Q: One aspartate stands out at this site. It sits at the start of a strand, a negative charge flanked by phenylalanine and isoleucine. The target is a recombinase family protein from Paracoccus, and the binder is a nanobody. Here are the starting sequences, each numbered straight along its chain.
Target: MIMRKKRMKLRVAIYAHTSKKRDNIHEQIYNCRIFAIEQGWQTFDIFLDENLLDIRTDRPDLSLLKLEAAAGYFDIVLCDHSDRITPNIWEIRDFLVNLHNCGVRSWSVKEGSLHGMRVWLQETLPDLDNPADG
Starting binder: QVQLVESGGGLVQPGGSLRLSCAASGITFRIFGIGWYRQAPGKQRELVARSRYDGRTLYADSVKGRFTISRDNDKSTVYLQMNSLKPEDTAVYYCNIKGWDDEYDYNVNSWGQGTQVTVSS

Structure prediction before any mutation:
């Protein structure tokens, strides 16, 4: 069978994250899936980290997402809000830049394309290991 | 109910080899991604290797060429062959099985209890 000239849909990796029991992982995934359908994107996979009532703070699926982005498995990372990735401005800058360098665009259901945020953060924040002296 | 039972860990000298196994029950194994993660004391879990249901595999840079992930769908078992072990490979190794059913919004993301690998002279 020949797979013909149908325009290849962009492949999206959905990322969802909860750190509290009342955070709604299913709502995040639902919003992302609907958003991807509206954009004409194909869902590649869903990555999720649930740190419910245990004390773990690690993000094994986020780590896997970064590795698969570097391997070229998808074109877009989509989250419900950028704070699902991280609320820390230096960490989100690093994430957005690293994904961009892998050829992966970052999007948020609530915020739209994160391209502008990446450009702004990359140009505005210096290379900091040290946020503020307080 | 998904259950994962890991085995094959232990103490080994640098340069040695170990083979980890993870037996899964309570799921239809072939439709999920499988992976091995490891966690050293004071560190976050890091991905070691992943095998997707579509056959694609990925490895952390620190283990490429030394570790091989494989699966036996008929036995619902995932393996990690670890060769040329180094002290920095010392960690608890966890088996992970995950997948999402698009039609029913059903999520499987299950972890084993871990098996200790210690590489020491």
């Amino acid at each position: 069978m020949i797979m013909r000239k149908k325009r290849m849909k962009l492949r999206v990796a959905i990322y969802a994250h909860t750190s509290k029991k009342r955070d709604n992982i299913h709502e995040q995934i639902y919003n992302c899936r609907i958003f991807a359908i509206e954009q004409g994107w194909q869902t590649f996979d869903i990555f999720l980290d649930e740190n419910l009532l245990d004390i773990r703070t690690d993000r094994p699926d986020l780590s896997l997402l970064k590795l698969e982005a570097a391997a070229g498995y998808f074109d877009i990372v989509l989250c419900d809000h950028s704070d699902r990735i991280t609320p820390n401005i230096w960490e989100i800058r690093d994430f957005l830049v690293n994904l961009h360098n892998c050829g992966v665009r970052s999007w948020s259901v609530k915020e739209g394309s994160l391209h502008g945020m990446r450009v702004w953060l990359q140009e505005t924040l210096p290379d900091l290991d040290n946020p503020a002296d307080g | 109910q998904v259950q994962l039972v890991e085995s094959g860990g232990g103490l080994v000298q640098p340069g040695g080899s170990l083979r980890l196994s993870c037996a899964a029950s309570g799921i239809t194994f072939r439709i999920f991604g499988i992976g091995w993660y490891r966690q050293a004391p004071g560190k976050q879990r890091e991905l070691v290797a992943r095998s997707r249901y579509d056959g694609r595999t990925l490895y952390a840079d620190s283990v490429k060429g030394r570790f091989t992930i494989s699966r036996d769908n008929d036995k619902s078992t995932v393996y990690l062959q670890m060769n040329s072990l180094k002290p920095e490979d010392t960690a608890v190794y966890y088996c992970n099985i995950k997948g999402w059913d698009d039609e029913y919004d059903y999520n499987v993301n299950s972890w084993g209890q871990g098996t200790q690998v210690t590489v020491s002279s």
Which residue is that aspartate, and what meets it?

A: It is the target's Asp45. In the starting model, binder Arg50 and Arg52, both in CDR2, form salt bridges with it and with the target's Glu68 on a nearby helix. In CDR3, Lys98 pairs with target Asp61, and Trp100 packs on target Ile29, Ile46 and Leu48. The framework helps too: Arg45 pairs with target Asp58, while Tyr37 and Trp111 pack on target Pro60. Structures and outcomes alike are computed, with each model judged at the interface; nothing here is measured, and whether any design really binds is unknown.

Q: The first candidate changes Arg56 to Tyr in CDR2 and Asp105 to Trp in CDR3. What do the old residues do, and how does it fare?

A: Arg56 packs on target Tyr73, and Asp105 forms a salt bridge with target Arg33. The candidate comes out behind the starting design in the prediction, so the start remains the running best. Tyr56 still packs on Tyr73, but Trp105 packs on target Tyr30 instead of pairing with Arg33. Arg52 also loses its bridge to Glu68. A likely factor is that tryptophan has no charge to offer Arg33.

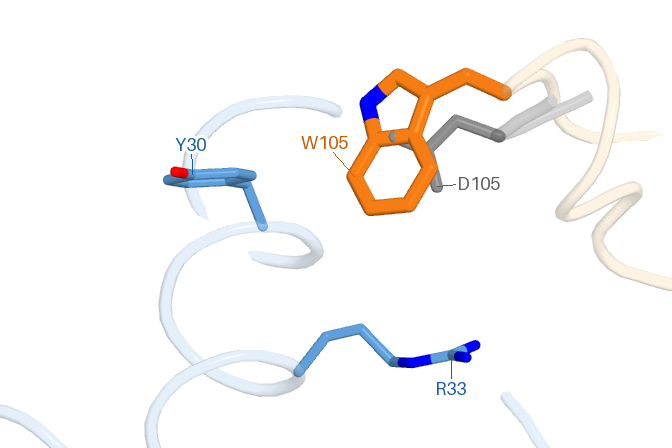
Asp105 to Trp, with the old side chain gray, the new one orange, and target Tyr30 and Arg33 blue. Here and below, any dashes link polar atoms that lie close in one sampled model; the discussion ignores those that don't recur across predictions.

Q: Next, still in CDR3, Trp100 to Tyr and Asn109 to Asp. What is at stake?

A: Trp100 covers target Ile29, Ile46 and Leu48, while Asn109 only grazes Leu48 and Asp61. In the prediction this pair also falls behind the running best, which stays unchanged. Tyr100 keeps Ile29 and Ile46 but loses Leu48, and Asp109 holds no steady contact. Tyrosine's smaller, more polar side chain probably suits this greasy patch less well, though the pair shares the result.

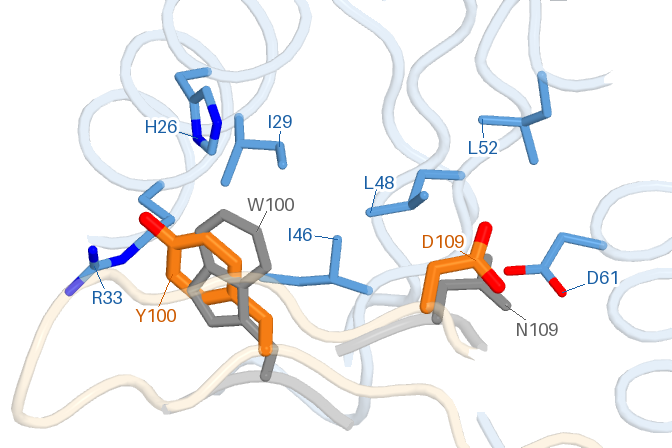
Trp100 to Tyr and Asn109 to Asp, with target His26, Ile29, Arg33, Ile46, Leu48, Leu52 and Asp61.

Q: What about two CDR2 substitutions together, Arg52 to Pro and Arg56 to Ser?

A: Arg52 bridges target Asp45 and Glu68 and packs on Phe44 and Tyr73; Arg56 packs on Tyr73. The candidate comes out far behind in the prediction and is dropped. The model no longer places the binder reliably, so no new contacts can be read. One plausible reason is the loss of positive charge facing two acids.

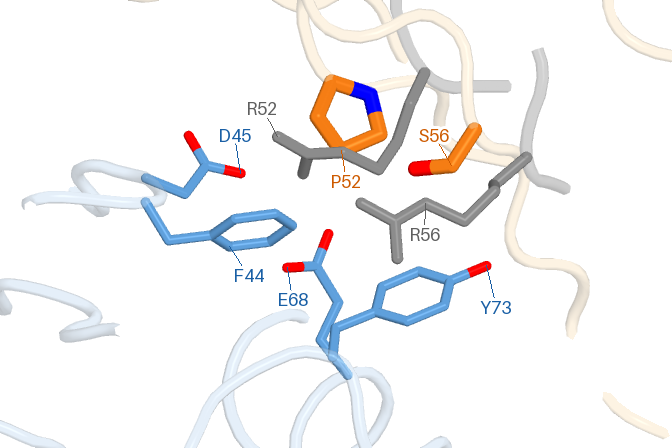
Arg52 to Pro and Arg56 to Ser, with target Phe44, Asp45, Glu68 and Tyr73.

Q: Now Arg50 to Gln and Lys98 to Gly. Which contacts do those put at risk?

A: Arg50 bridges target Asp45 and Glu68 and packs on Leu64. Lys98 bridges Asp61, packs on it, and hydrogen-bonds to the backbone of Ile46. Again the prediction puts the candidate far behind, and the starting design stays in place. The binder has no trustworthy placement. Two positive charges vanish at an acidic site, which may be why, but the substitutions can't be separated.

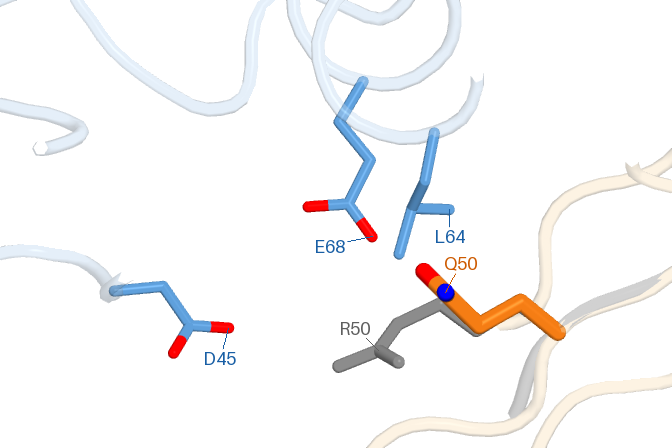
Arg50 to Gln, laid onto the earlier design's pose, with target Asp45, Leu64 and Glu68.

Q: The same two positions change differently here: Arg50 to Trp and Lys98 to Arg. Arg50 gives up its charge, while Lys98 keeps one. What happens?

A: This candidate comes out far ahead in the prediction and becomes the running best. Trp50 loses the bridges to Asp45 and Glu68 but still packs on target Leu64. Arg98 keeps the Asp61 bridge and the hydrogen bond to Ile46's backbone, adds a bridge to Asp45, and packs on Phe47 and Leu64 as well as Asp61. Arginine's larger charged group may serve both acids at once. The gain belongs to the pair.

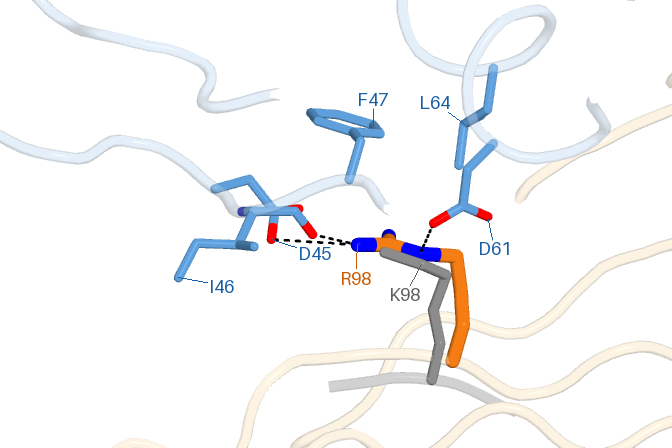
Lys98 to Arg, with target Asp45, Ile46, Phe47, Asp61 and Leu64.

Q: On that background, Ile31 to Lys in CDR1 joins Asp105 to Gly. Do the old residues touch much?

A: Ile31 has no steady contact, and Asp105 now only brushes target His26 and Arg33. The candidate lands behind the running best in the prediction and is not kept. Lys31 finds no steady contact either, and Gly105 merely grazes His26. Losing a negative charge near Arg33 may contribute, though the pairing leaves this unproven.

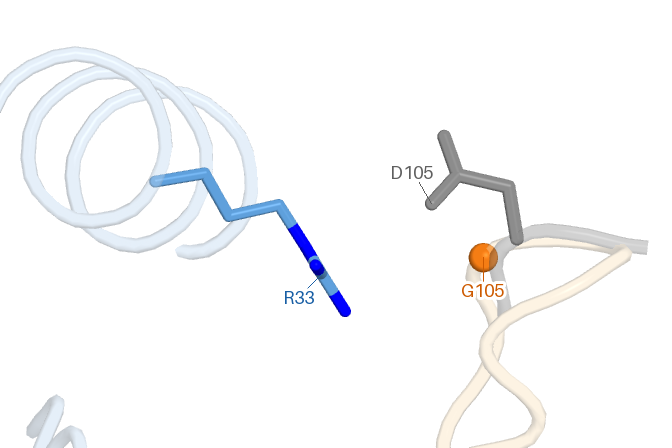
Asp105 to Gly, with target Arg33.

Q: Suppose Trp50 goes back to Arg, again with Asp105 to Gly?

A: Trp50 packs on target Leu64, and Asp105 lightly touches His26 and Arg33. In the prediction the candidate trails the running best by a wide margin, so Trp50 and Asp105 stay. Arg50 keeps the Leu64 packing and regains a bridge to Glu68, while Gly105 touches nothing steadily. Tyr37 also loses its hydrogen bond to Pro60's backbone. The regained bridge evidently does not make up for what is lost.

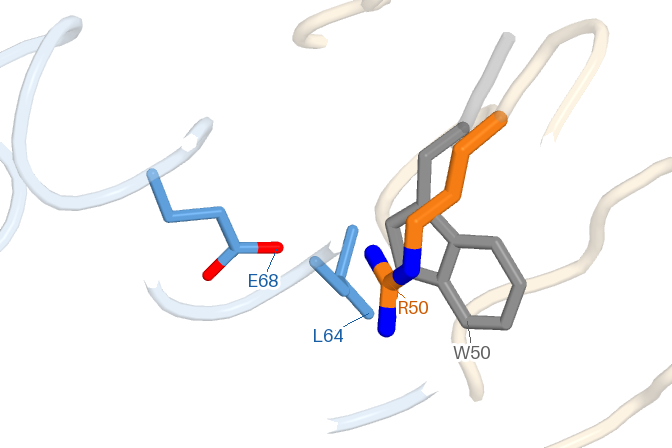
Trp50 to Arg, with target Leu64 and Glu68.

Q: Leu58 to Ala in CDR2 and Trp100 to Ile in CDR3 both shorten greasy side chains. What do they leave uncovered?

A: Leu58 packs on target Leu67, Glu68 and Tyr73; Trp100 packs on His26, Ile29, Ile46 and Leu48. The prediction places this candidate far behind, and the running best stands. Ala58 reaches only Leu67, and Ile100 only Ile46. The salt bridge from binder Asp102 to target Arg33 disappears too. Less buried greasy surface is a reasonable explanation for the pair.

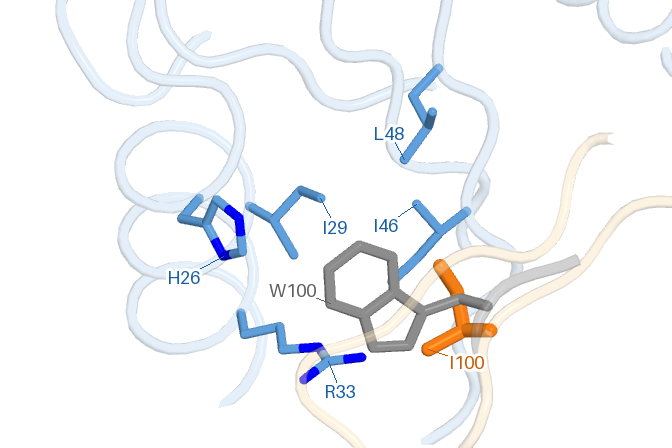
Trp100 to Ile, with target His26, Ile29, Arg33, Ile46 and Leu48.

Q: Trp50 to Arg returns, this time with Ile34 to Val in CDR1. Does the partner matter?

A: Ile34 has no steady contact with the target, and Trp50 packs on Leu64. The candidate still comes out far behind in the prediction, leaving the running best as it is. Val34 touches nothing steadily, while Arg50 packs on Leu64 and bridges Glu68. On contacts alone arginine looks richer, so they don't explain the drop.

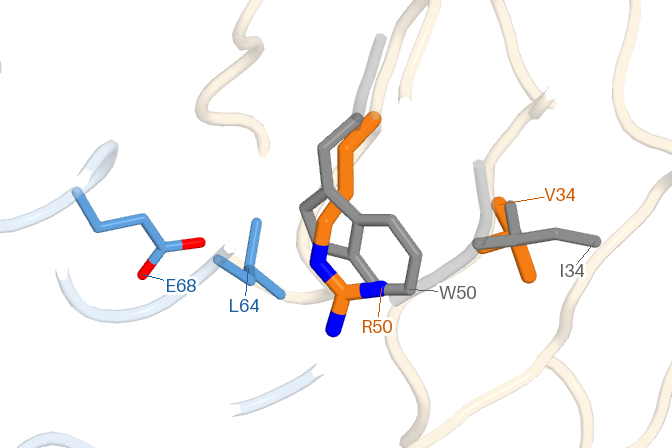
Trp50 to Arg and Ile34 to Val, with target Leu64 and Glu68.

Q: Consider Thr28 to Ile in CDR1 and Asn107 to Ile in CDR3. What changes?

A: Thr28 makes no steady contact; Asn107 packs on target Leu48. This one comes out ahead in the prediction, and both substitutions are carried forward. Ile28 still touches nothing steadily, but Ile107 packs on Ile46 as well as Leu48. Trp100 shifts, leaving His26 and Ile29 for Arg33 and Thr43, and Arg52 loses its Asp45 bridge. A greasy side chain plausibly suits the greasy strand better than a polar asparagine.

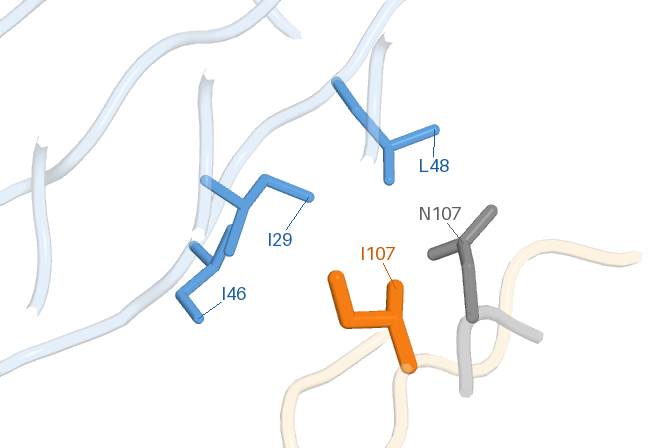
Asn107 to Ile, with target Ile29, Ile46 and Leu48.

Q: From there, Tyr59 to Leu in CDR2 and Arg98 to Met in CDR3. Can methionine stand in for that arginine?

A: Arg98 bridges target Asp45 and Asp61, bonds to Ile46's backbone, and packs on Phe47, Asp61 and Leu64. Tyr59 only skims Leu67. In the prediction the candidate is behind, so Arg98 and Tyr59 remain. Met98 packs on Asp61 alone, and Leu59 still just skims Leu67. Arg52 recovers its Asp45 bridge, but that isn't enough. Methionine's lack of charge is the likely weakness.

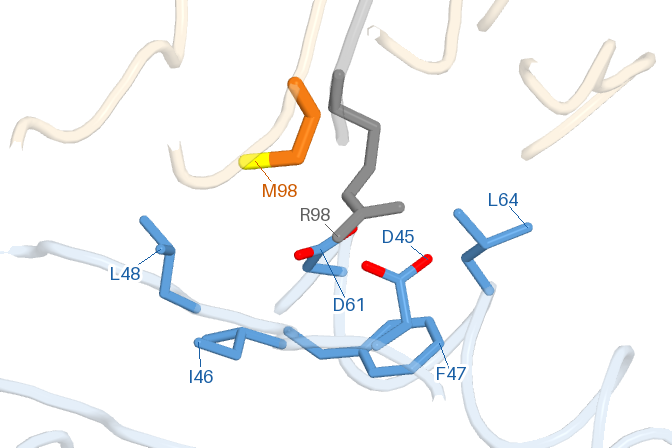
Arg98 to Met, with target Asp45, Ile46, Phe47, Leu48, Asp61 and Leu64.

Q: Trp50 to Arg with Asp105 to Gly is tried again, now on the newer running best. Has the setting changed?

A: Somewhat: Trp50 still packs on target Leu64, but Asp105 now bridges Arg33. The candidate again finishes far behind in the prediction and is set aside. Arg50 bridges both Asp45 and Glu68 and still packs on Leu64, while Gly105 only grazes His26. Losing the Arg33 bridge may hurt, but the contacts don't fully account for so large a drop.

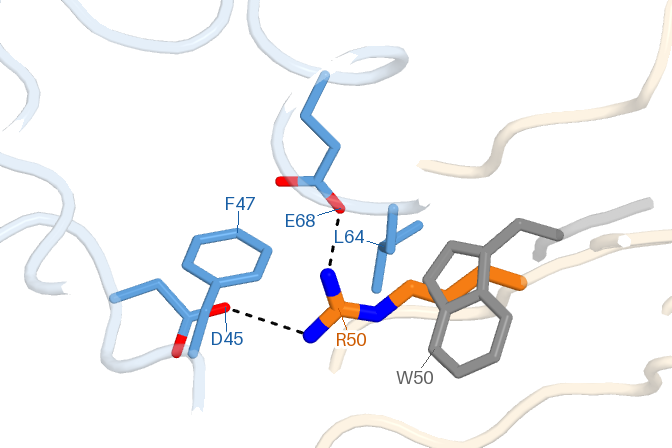
Trp50 to Arg, with target Asp45, Phe47, Leu64 and Glu68.

Q: And Trp50 to Arg with Asn109 to Asp?

A: Trp50 packs on target Leu64; Asn109 lightly touches Leu48 and Asp61. By a wide margin, the candidate comes out behind the running best in the prediction, and neither substitution is kept. No dependable placement emerges, so there are no new contacts to read. An aspartate near target Asp61 could add repulsion, but that is only an inference.

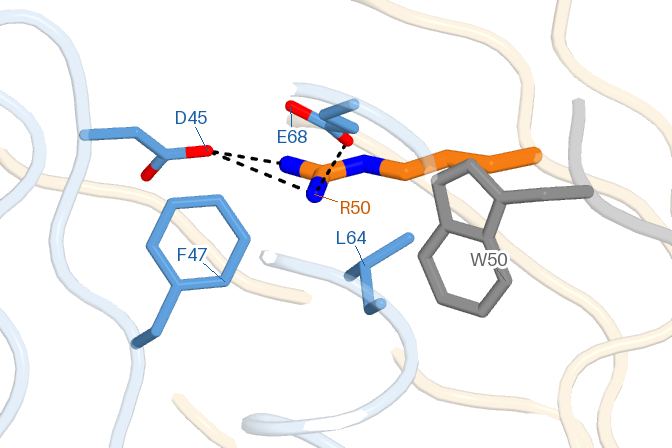
Trp50 to Arg, with target Asp45, Phe47, Leu64 and Glu68.

Q: Two arginines go next: Arg52 to Phe and Arg98 to Val. What were they holding?

A: Arg52 bridges target Glu68 and packs on Tyr73. Arg98 bridges Asp45 and Asp61, bonds to Ile46's backbone, and packs on Phe47, Asp61 and Leu64. The prediction puts the candidate far behind, and both arginines stay. The binder again lacks a reliable placement. Removing two positive charges from an acidic site is the simplest explanation.

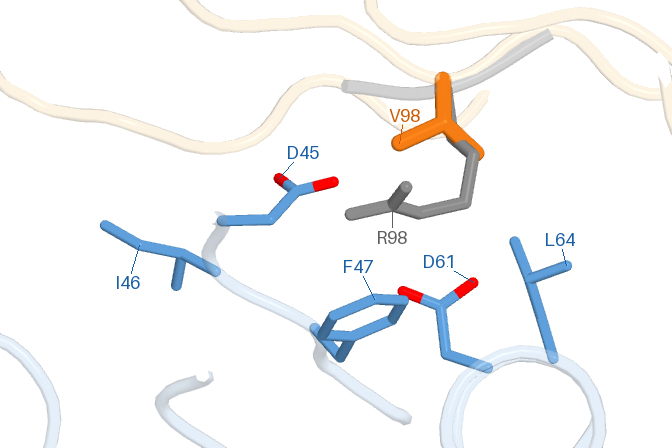
Arg98 to Val, laid onto the earlier design's pose, with target Asp45, Ile46, Phe47, Asp61 and Leu64.

Q: Ile31 to Lys reappears, now with Thr57 to Ala in CDR2. Do these residues touch the target?

A: Neither old residue makes a steady contact. Even so, the candidate comes out ahead in the prediction and becomes the running best, with Lys31 and Ala57 carried forward. The new residues touch nothing steadily either, and Trp100 even loses its packing on target Arg33. The contacts give no explanation for the gain.

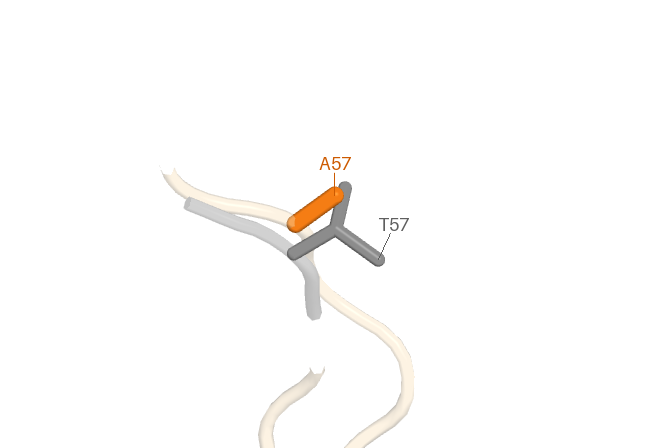
Thr57 to Ala, with no target residue close enough to be drawn.

Q: What about Asp54 to Ser and Arg56 to Glu, both in CDR2?

A: Asp54 lightly touches target Tyr73, while Arg56 packs on it and hydrogen-bonds to it. The candidate comes out level with the running best in the prediction, so it is not carried forward. Ser54 has no steady contact; Glu56 keeps the packing but not the hydrogen bond. Binder Gln39 gains a hydrogen bond to the target's own Arg56. The surviving packing may help explain the tolerance.

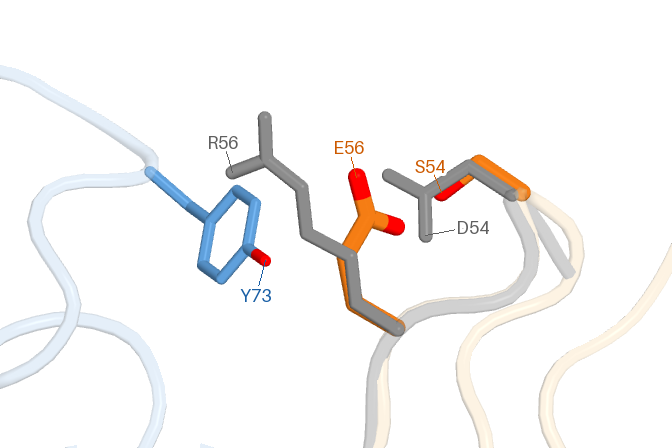
Arg56 to Glu and Asp54 to Ser, with target Tyr73.

Q: Which design finishes on top?

A: The one that gained Lys31 and Ala57. It also carries Ile28, Trp50, Arg98 and Ile107, and it comes out far ahead of the starting design in the prediction.
Final binder: QVQLVESGGGLVQPGGSLRLSCAASGIIFRKFGIGWYRQAPGKQRELVAWSRYDGRALYADSVKGRFTISRDNDKSTVYLQMNSLKPEDTAVYYCNIRGWDDEYDYIVNSWGQGTQVTVSS

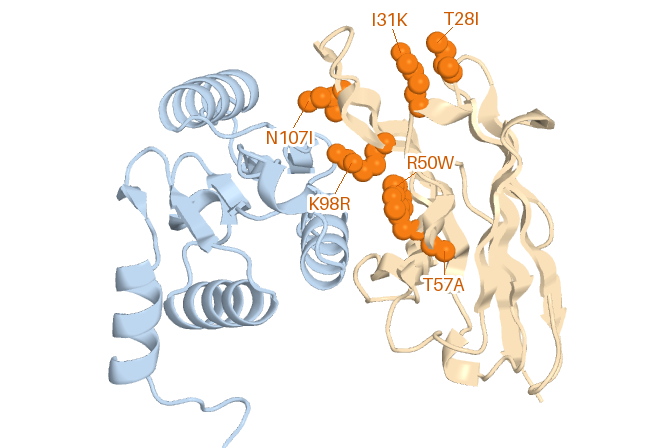
The whole final complex, target pale blue and binder pale orange, with the side chains that differ from the start as orange spheres.

Q: So what does this target want from a binder?

A: The predictions favor a positive charge at 98, best as arginine, facing target Asp45 and Asp61; glycine, methionine and valine there all appear in losing pairs. They favor keeping Arg52 near Glu68 and Tyr73, since proline and phenylalanine fail there, though always alongside another substitution. At 50 they favor tryptophan against Leu64: arginine loses heavily with every partner tried, even when it regains salt bridges.

Against the strand's Ile46 and Leu48, a broad aromatic at 100 and a greasy side chain at 107 look best. Leu58 seems worth keeping, on the evidence of one paired loss. An acid at 105 suits Arg33, while an aspartate at 109 is best avoided; both lessons rest on pairs. Position 56 is more forgiving, as glutamate shows. The benefit of the changes at 28, 31 and 57 has no contact to explain it, so treat those as observations, not rules.